The starting design is an antibody Fv, a pair of heavy and light variable domains, set against a largely helical patch of a coil containing protein from Lentisphaerae bacterium ADurb.Bin242. Every structure and binding change described here is a model's prediction, not an observation.

Target: MIKKNEARTAYDASAEDCKNLLGMLKCTIENHSYESRMEGVHWGHVGDMNHLRQLLMEAQMSLNLDADTDEDGYMKDLAAELKTKRNA

Starting design: VH: EVQLVQSGAEVKKPGSSVKVSCKASGYIFTNHPIHWVRQAPGQGLEWIGYINPRYDVTKYAQKFQGRVTLTSDKSTSTAYMELSSLRSEDTAVYYCARFDSHRKAMDVWGQGTTVTVSS VL: DIQMTQSPSSLSASVGDRVTITCRASEHIDDELSWYQQKPGKVPKLLIYNADNLQEGVPSRFSGSGSGTDFTLTISSLQPEDVATYYCQHSEELPLTFGQGTRLEIK

Modelled complex:
């Protein structure tokens, strides 16, 4: 029996799931935007999207934070970058 | 399996009110609005309004504004339609339907509730 | 409000015929159009969503096309079980409105 690298198999499976979840999430956001148009946007919709945005920022940080950067600093910089991108 | 199960048939006198229930199962109730549609005998489909249980937001067709009230109970996954000041013209089958925002369509329908208004 | 006009109002065809039902919106609705089938004594059932997507479990002889204001439902080879009234509905804005329906019968 050839022993397969169990870590490689587990990593590849999880990475595939992450990529698939990102595609699904884009569709979910588009559906939410449709609902907000039909219903007339309100602060409940904004609250939903703000919460998702925070979760996505935390996900972005999880693979990019180094030993020399605190979480609050990373999140502040990321928020500033996102603000720049939506104003461009 | 996604299901919408409605309350039973009603016979009402003019001027009274009717309240129809629509119990949802097989999905997360707050993820989908519930629409209400009626069909008078031999007629087409007529949209009444909807409720979004996530926010308790309601919207009504102008024709029914002031006579219809849509509510929901998240603890029982049940939507309700109450129609007041009934007239013979309100005799119809009343449907609830789940709206799916990806399909932008009513993908699951209740079995219908016949409301008969007669003196 | 957006009005949906179906044509024809009724139609009689033979088994095996190609059947075409049209739906026109009074305003541009992109592809936000669905088709429902209601067999006699039954509840409406979703057939086509987003103008041309077949709902799961619907036979492949059904298809939809169109965008903007003019839409078509096609049955490529009519079967006896397709006797029903067909409705289009837009979902561009509230209120959601249905076409008046097309009654399809077998000759």
């Amino acid at each position: 029996m050839i022993k397969k690298n169990e870590a490689r198999t587990a990593y590849d499976a999880s990475a595939e799931d992450c990529k698939n979840l990102l595609g699904m999430l884009k569709c979910t956001i588009e559906n939410h935007s449709y609902e907000s148009r039909m219903e007339g946007v309100h602060w409940g919709h904004v609250g939903d999207m703000n919460h998702l945005r925070q979760l996505l920022m935390e996900a972005q940080m999880s693979l990019n934070l180094d030993a020399d950067t605190d979480e609050d600093g990373y999140m502040k910089d990321l928020a500033a970058e996102l603000k720049t991108k939506r104003n461009a | 399996e996604v299901q919408l199960v409605q309350s039973g048939a009603e016979v009402k006198k003019p001027g009274s009110s009717v309240k129809v229930s629509c119990k949802a199962s097989g999905y997360i109730f707050t993820n989908h609005p519930i629409h209400w549609v009626r069909q008078a005998p031999g007629q087409g489909l007529e949209w009444i309004g909807y409720i979004n249980p996530r926010y308790d937001v309601t919207k009504y067709a102008q024709k029914f504004q002031g006579r219809v009230t849509l509510t929901s109970d998240k603890s029982t996954s049940t939507a309700y339609m109450e129609l007041s000041s009934l007239r013979s013209e309100d005799t119809a089958v009343y449907y609830c339907a789940r709206f799916d925002s990806h399909r932008k369509a009513m993908d699951v329908w209740g079995q219908g509730t016949t409301v008969t208004v007669s003196s | 409000d957006i009005q949906m006009t179906q044509s024809p109002s009724s139609l009689s065809a033979s088994v095996g015929d190609r059947v075409t039902i049209t739906c026109r919106a009074s305003e541009h609705i992109d592809d936000e159009l669905s088709w429902y089938q209601q067999k006699p004594g039954k509840v409406p059932k979703l057939l086509i969503y987003n103008a041309d997507n077949l709902q799961e479990g619907v036979p492949s002889r059904f298809s939809g096309s169109g965008s903007g204001t003019d839409f078509t439902l096609t049955i490529s080879s009519l079967q006896p079980e397709d006797v029903a009234t067909y409705y289009c509905q837009h979902s561009e804005e509230l209120p959601l409105t249905f076409g008046q329906g097309t009654r399809l019968e077998i000759k």

Binder residues carry H: for heavy or L: for light, and target residues have no prefix. Numbering is sequential along each chain.

CDR-H2 faces the acidic E39 and D48, with H:Y55 lying across H42, G44, H45 and D48. CDR-H3 meets N31 and Y34, while the light chain reaches Y34, R37 and M38. This design is the first baseline, and mutations carry forward only when a variant replaces it.

## Variant 1

If the binder is given H:V57E + H:K104R, it is predicted to bind less strongly. H:V57 rests against E39, and H:K104 against Y34, near R37. The variant has no reliable pose, but a glutamate beside E39 could be repelled.

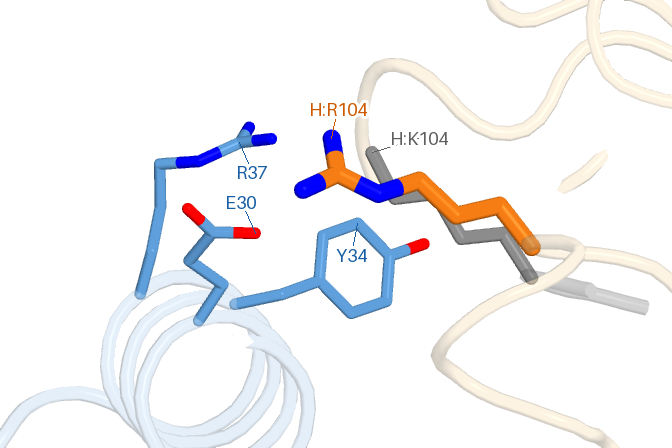
H:K104R near E30, Y34 and R37, with the old side chain gray, the new one orange and target residues blue. These views use one predicted model apiece and draw its polar contacts as dashes; the text follows the consensus of the predictions, so the two can differ.

## Variant 2

Variant H:Y50K + L:E92R is modeled as an improved binder and becomes the baseline. H:Y50 only grazes E39, whereas lysine forms salt bridges with E35 and E39, and H:P33 now meets E35. L:R92 keeps the backbone hydrogen bond to R37 but trades a salt bridge for like-charge proximity. The lysine's pairing looks the likelier benefit, though neither mutation is tested alone.

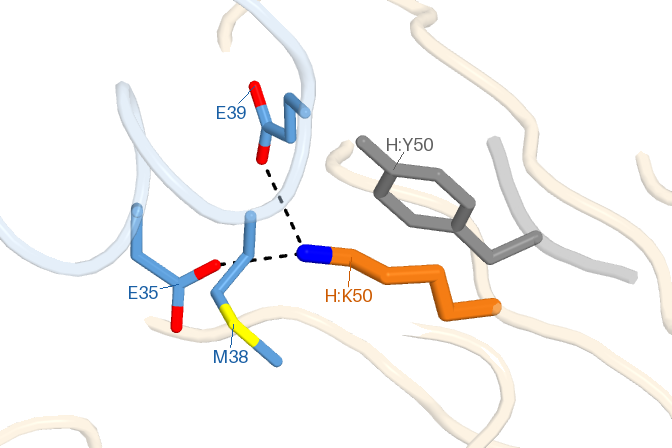
H:Y50K beside E35, M38 and E39.

## Variant 3

Modeling suggests that, upon H:Y55T + H:V57E + L:L94W + L:L96F, the binder loses much of its affinity. No dependable pose emerges. Threonine is probably too short to replace H:Y55, which hydrogen-bonds to H32 and D48, and the larger light-chain rings may crowd M38.

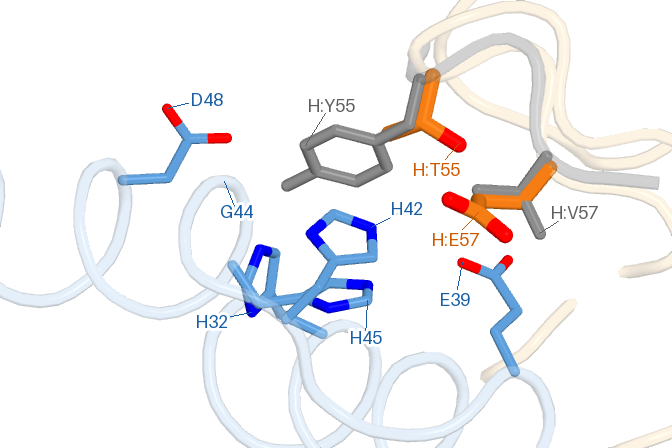
H:Y55T and H:V57E, laid onto the earlier pose, near H32, E39, H42 and D48.

## Variant 4

When you introduce H:P33T + H:R54N + H:S101A + L:R92G, predicted affinity falls sharply. H:T33 gains a hydrogen bond to E35 as position H:101 loses one, though the alanine contacts N31 and Y34. H:N54 gives up a faint contact with D48, and L:G92 keeps the backbone bond to R37. These modest exchanges do not explain so large a drop.

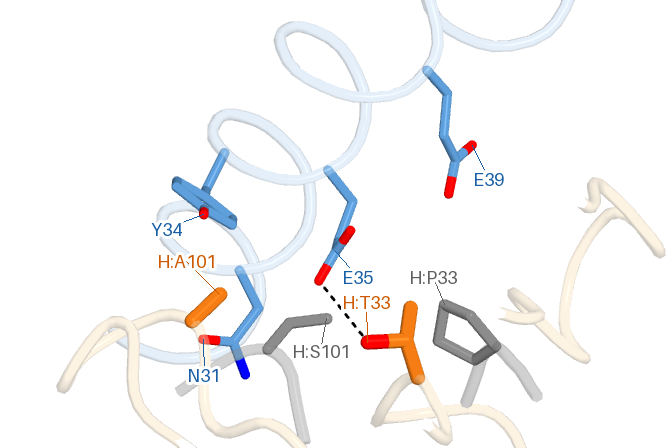
H:S101A and H:P33T near N31, Y34, E35 and E39.

## Variant 5

For H:P33N + H:V57G + H:S101R + L:L94T, the interface is expected to bind far worse. Its pose is uncertain. Shrinking H:V57 and L:L94 plausibly costs packing against E39 and M38, while arginine may fit poorly where serine meets N31 and E35.

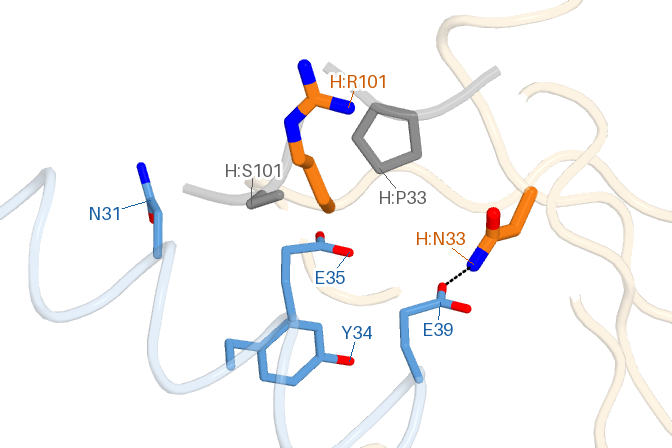
H:S101R and H:P33N near N31, Y34, E35 and E39.

## Variant 6

If the binder carries H:F99Y + H:K104D + L:E93R + L:L94T, it is predicted to bind much less strongly. Both H:F99 and H:K104 lie against Y34, and L:L94 against M38. Disturbing these together may outweigh any attraction between the aspartate and R37, but no trustworthy pose is available to check.

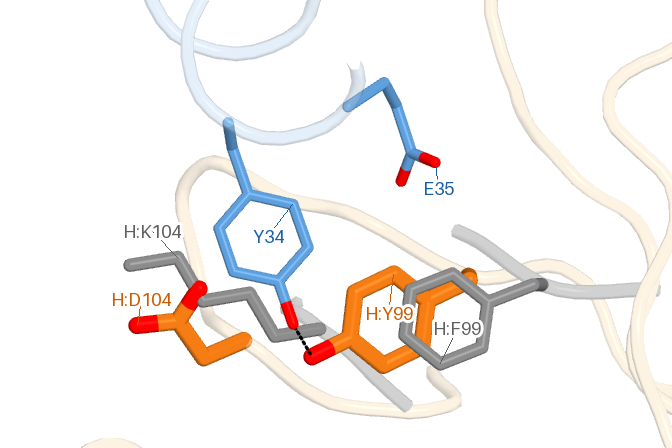
H:F99Y and H:K104D near Y34 and E35.

## Variant 7

Variant H:F99R + H:H102L is modeled as a severely compromised binder. H:R99 leaves Y34 to pair with E35 and touch M38, while H:K50 loses E35 and H:K59 loses E39. H:L102 gives up the contact with C27 and the backbone bond to N31. The new salt bridge appears to displace an existing one.

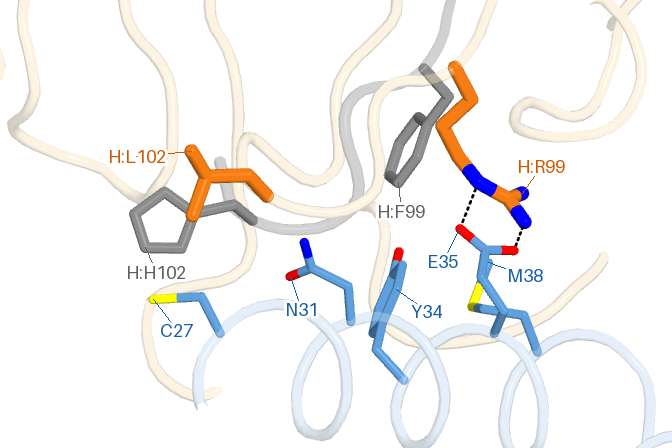
H:F99R and H:H102L near C27, N31, Y34, E35 and M38.

## Variant 8

Modeling suggests that, upon H:P33A + H:K50Q + L:E32K + L:S91D, affinity drops steeply. The binder cannot be placed with confidence. Glutamine removes the charge that pairs with E35 and E39, and L:E32K puts a positive charge in place of R37's salt-bridge partner, a likely source of repulsion.

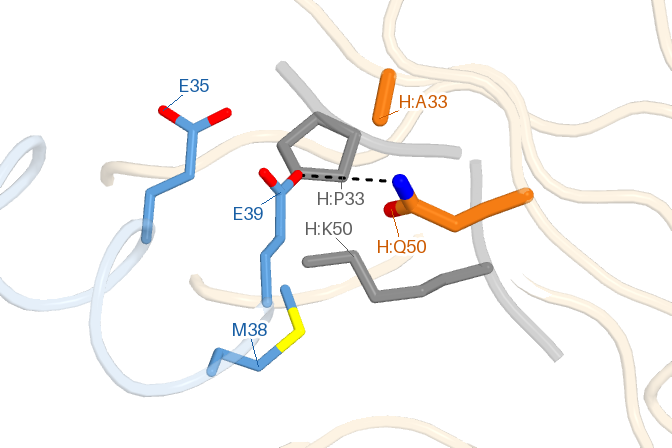
H:K50Q and H:P33A near E35, M38 and E39.

## Variant 9

When you introduce H:Y55T + H:F99V + H:H102M + H:K104V, predicted affinity falls a long way. No pose is convincing. The broad H:Y55 ring is gone, and short valines replace the side chains flanking Y34, so lost packing is a reasonable guess.

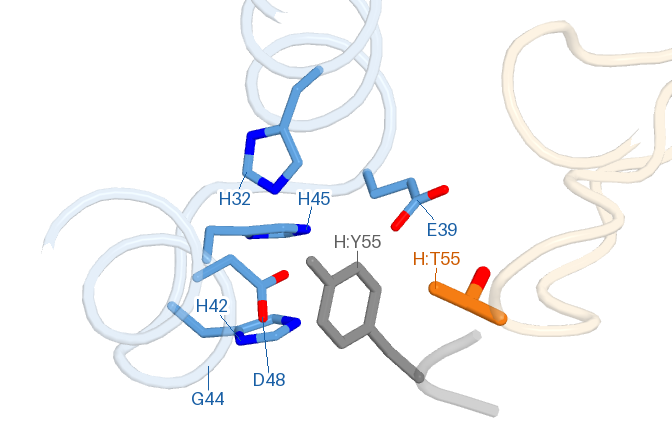
H:Y55T near H32, H42, G44, H45 and D48.

## Variant 10

For H:P33S + H:K50Y + H:S101L + H:H102R, the interface is expected to bind better, and this becomes the baseline. H:L101 gives up serine's hydrogen bond but fits against N31, Y34 and E35. The restored H:Y50 hydrogen-bonds to E39, and H:N52 gains a bond to E35. H:S33 makes no steady contact, and H:R102 only brushes N31. Fuller packing and neutral hydrogen bonds may together more than replace the lysine's salt bridges.

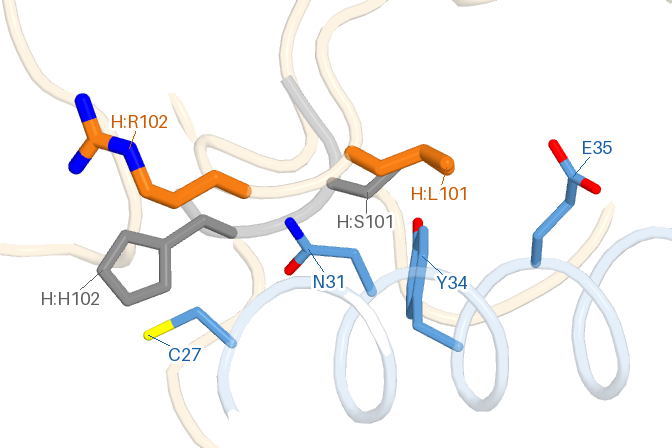
H:S101L and H:H102R near C27, N31, Y34 and E35.

## Variant 11

If the binder is given H:Y50M + H:N52I + H:R102D + L:E93R, it is predicted to bind far less strongly. The pose is unresolved. Methionine and isoleucine cannot supply the side-chain hydrogen bonds of H:Y50 and H:N52, which probably leaves E35 and E39 short of partners.

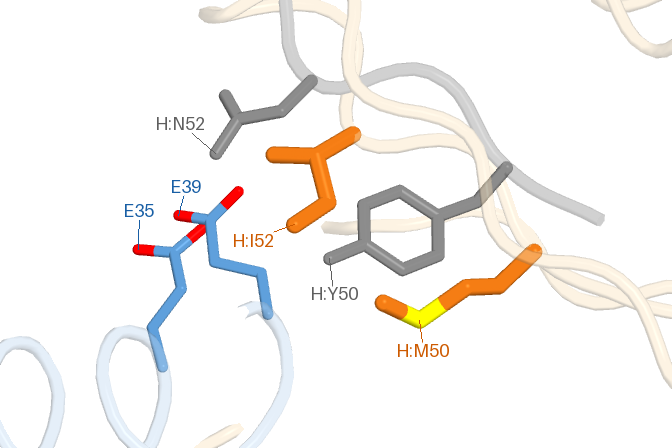
H:N52I and H:Y50M beside E35 and E39.

## Variant 12

Variant H:V57S + H:L101F + H:K104R + L:R92W is modeled as a weaker binder. H:S57 hardly reaches E39 and H42, H:F101 loses N31, and H:K59 lets go of E39. H:R104 stays on Y34 but brings its charge near R37. New packing, including L:W92 against R37, apparently fails to compensate.

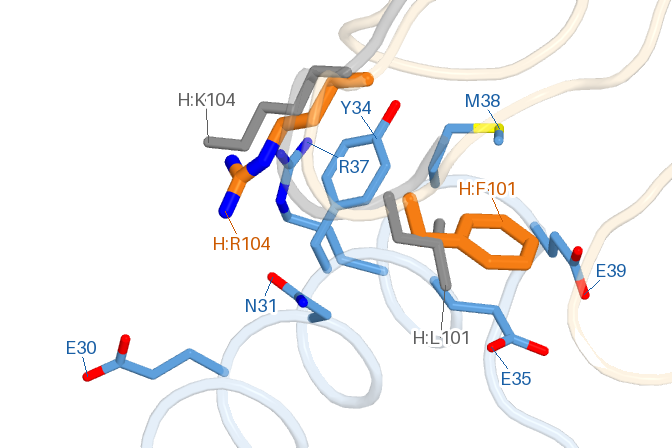
H:L101F and H:K104R near N31, Y34, E35 and R37.

## Variant 13

Modeling suggests that, upon H:Y50R + L:R92S, the binder loses affinity. Yet H:R50 forms salt bridges with E35 and E39, and L:S92 keeps the backbone bond to R37 without the like charge. The cost may lie elsewhere, since H:Y55 loses its bond to H32 and its packing against D48.

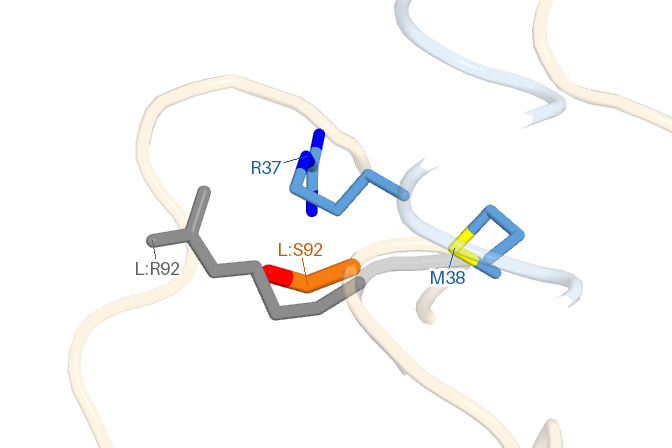
L:R92S beside R37 and M38.

## Variant 14

When you introduce H:Y55K + H:F99Y + H:K104P + L:R92V, predicted affinity falls heavily. The model settles on no clear pose. Lysine could pair with D48 but lacks tyrosine's flat surface, and proline may distort CDR-H3 where it meets Y34.

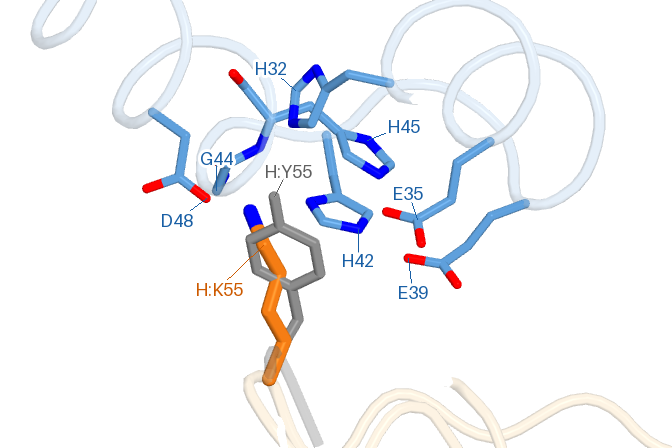
H:Y55K, laid onto the earlier pose, near H32, H42, H45 and D48.

## Variant 15

For H:T58P + H:L101N + H:R102H + H:R103K, the interface is expected to bind much worse. H:N101 keeps N31 and Y34 but loses E35, and H:H102 only skims C27 and N31. Positions H:58 and H:103 make no steady contact before or after. Proline may nevertheless disturb CDR-H2, as neighboring H:V57 loses E39.

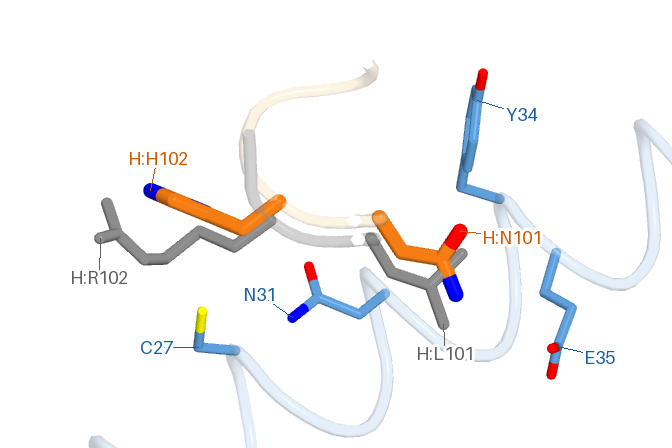
H:L101N and H:R102H near C27, N31, Y34 and E35.

## Variant 16

If the binder carries H:Y50E + H:R54K, it is predicted to bind less strongly. Glutamate replaces a hydrogen bond to E39 with a like charge, and H:K59 loses E39 as well. That repulsion seems to outweigh a salt bridge from H:K54 to D48 and added contacts with R37 and M38.

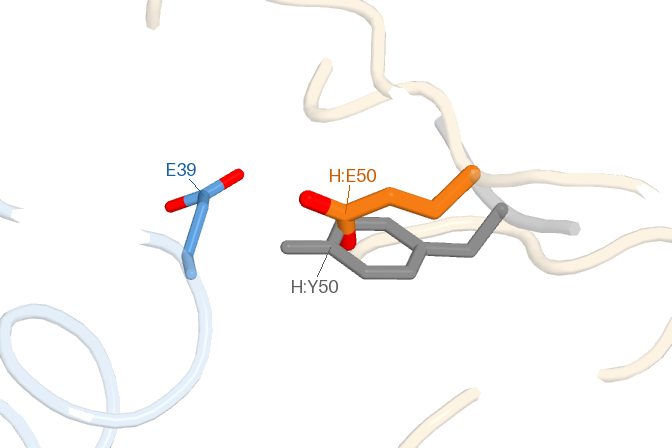
H:Y50E beside E39.

## Variant 17

Variant H:Y55L + H:F99N is modeled as a badly compromised binder. It has no credible pose. Leucine cannot make tyrosine's hydrogen bonds to H32 and D48, and asparagine offers Y34 no ring. Either loss could be responsible.

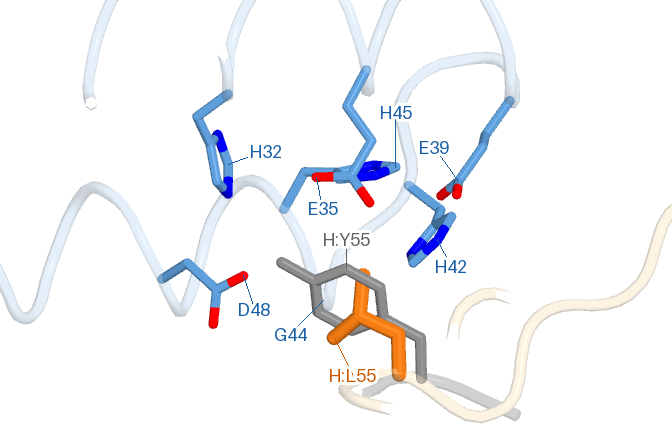
H:Y55L near H32, H42, G44, H45 and D48.

## What the target wants

The best design is variant 10, which differs from the start by H:P33S + H:S101L + H:H102R + L:E92R. Its predicted binding is far better than the starting design's, with moderate confidence in the interface.

Final design: VH: EVQLVQSGAEVKKPGSSVKVSCKASGYIFTNHSIHWVRQAPGQGLEWIGYINPRYDVTKYAQKFQGRVTLTSDKSTSTAYMELSSLRSEDTAVYYCARFDLRRKAMDVWGQGTTVTVSS VL: DIQMTQSPSSLSASVGDRVTITCRASEHIDDELSWYQQKPGKVPKLLIYNADNLQEGVPSRFSGSGSGTDFTLTISSLQPEDVATYYCQHSRELPLTFGQGTRLEIK

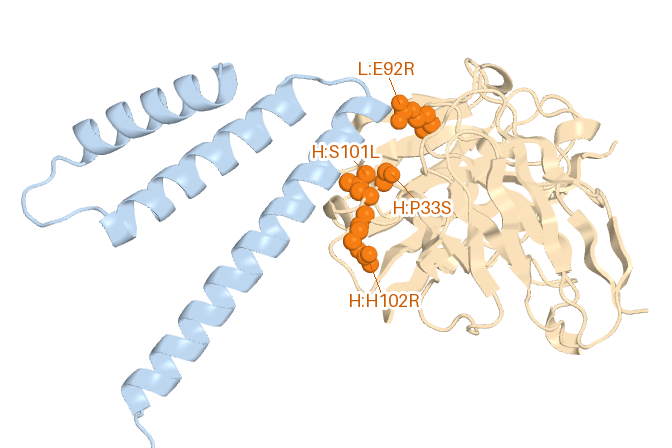
The whole final complex, with the target pale blue, the binder pale orange and side chains that differ from the start as orange spheres.

The predictions favor hydrogen-bond donors around E35 and E39, supplied by H:Y50, H:N52 and H:K59, with H:V57 packed alongside. They favor tyrosine at H:55, spanning H32, H42, G44, H45 and D48. Around Y34 they favor H:F99, a medium-sized hydrophobic residue such as H:L101, and H:K104. In the light chain, the favored design keeps acidic L:E32 opposite R37, leucine at L:94 against M38, and backbone bonds from L:91 and L:92, the latter surviving with several different side chains.

Because mutations always come in groups, these assignments are inferences. The predictions argue against acidic residues beside E39, replacing the rings at H:55 and H:99, and adding salt bridges at the expense of established contacts.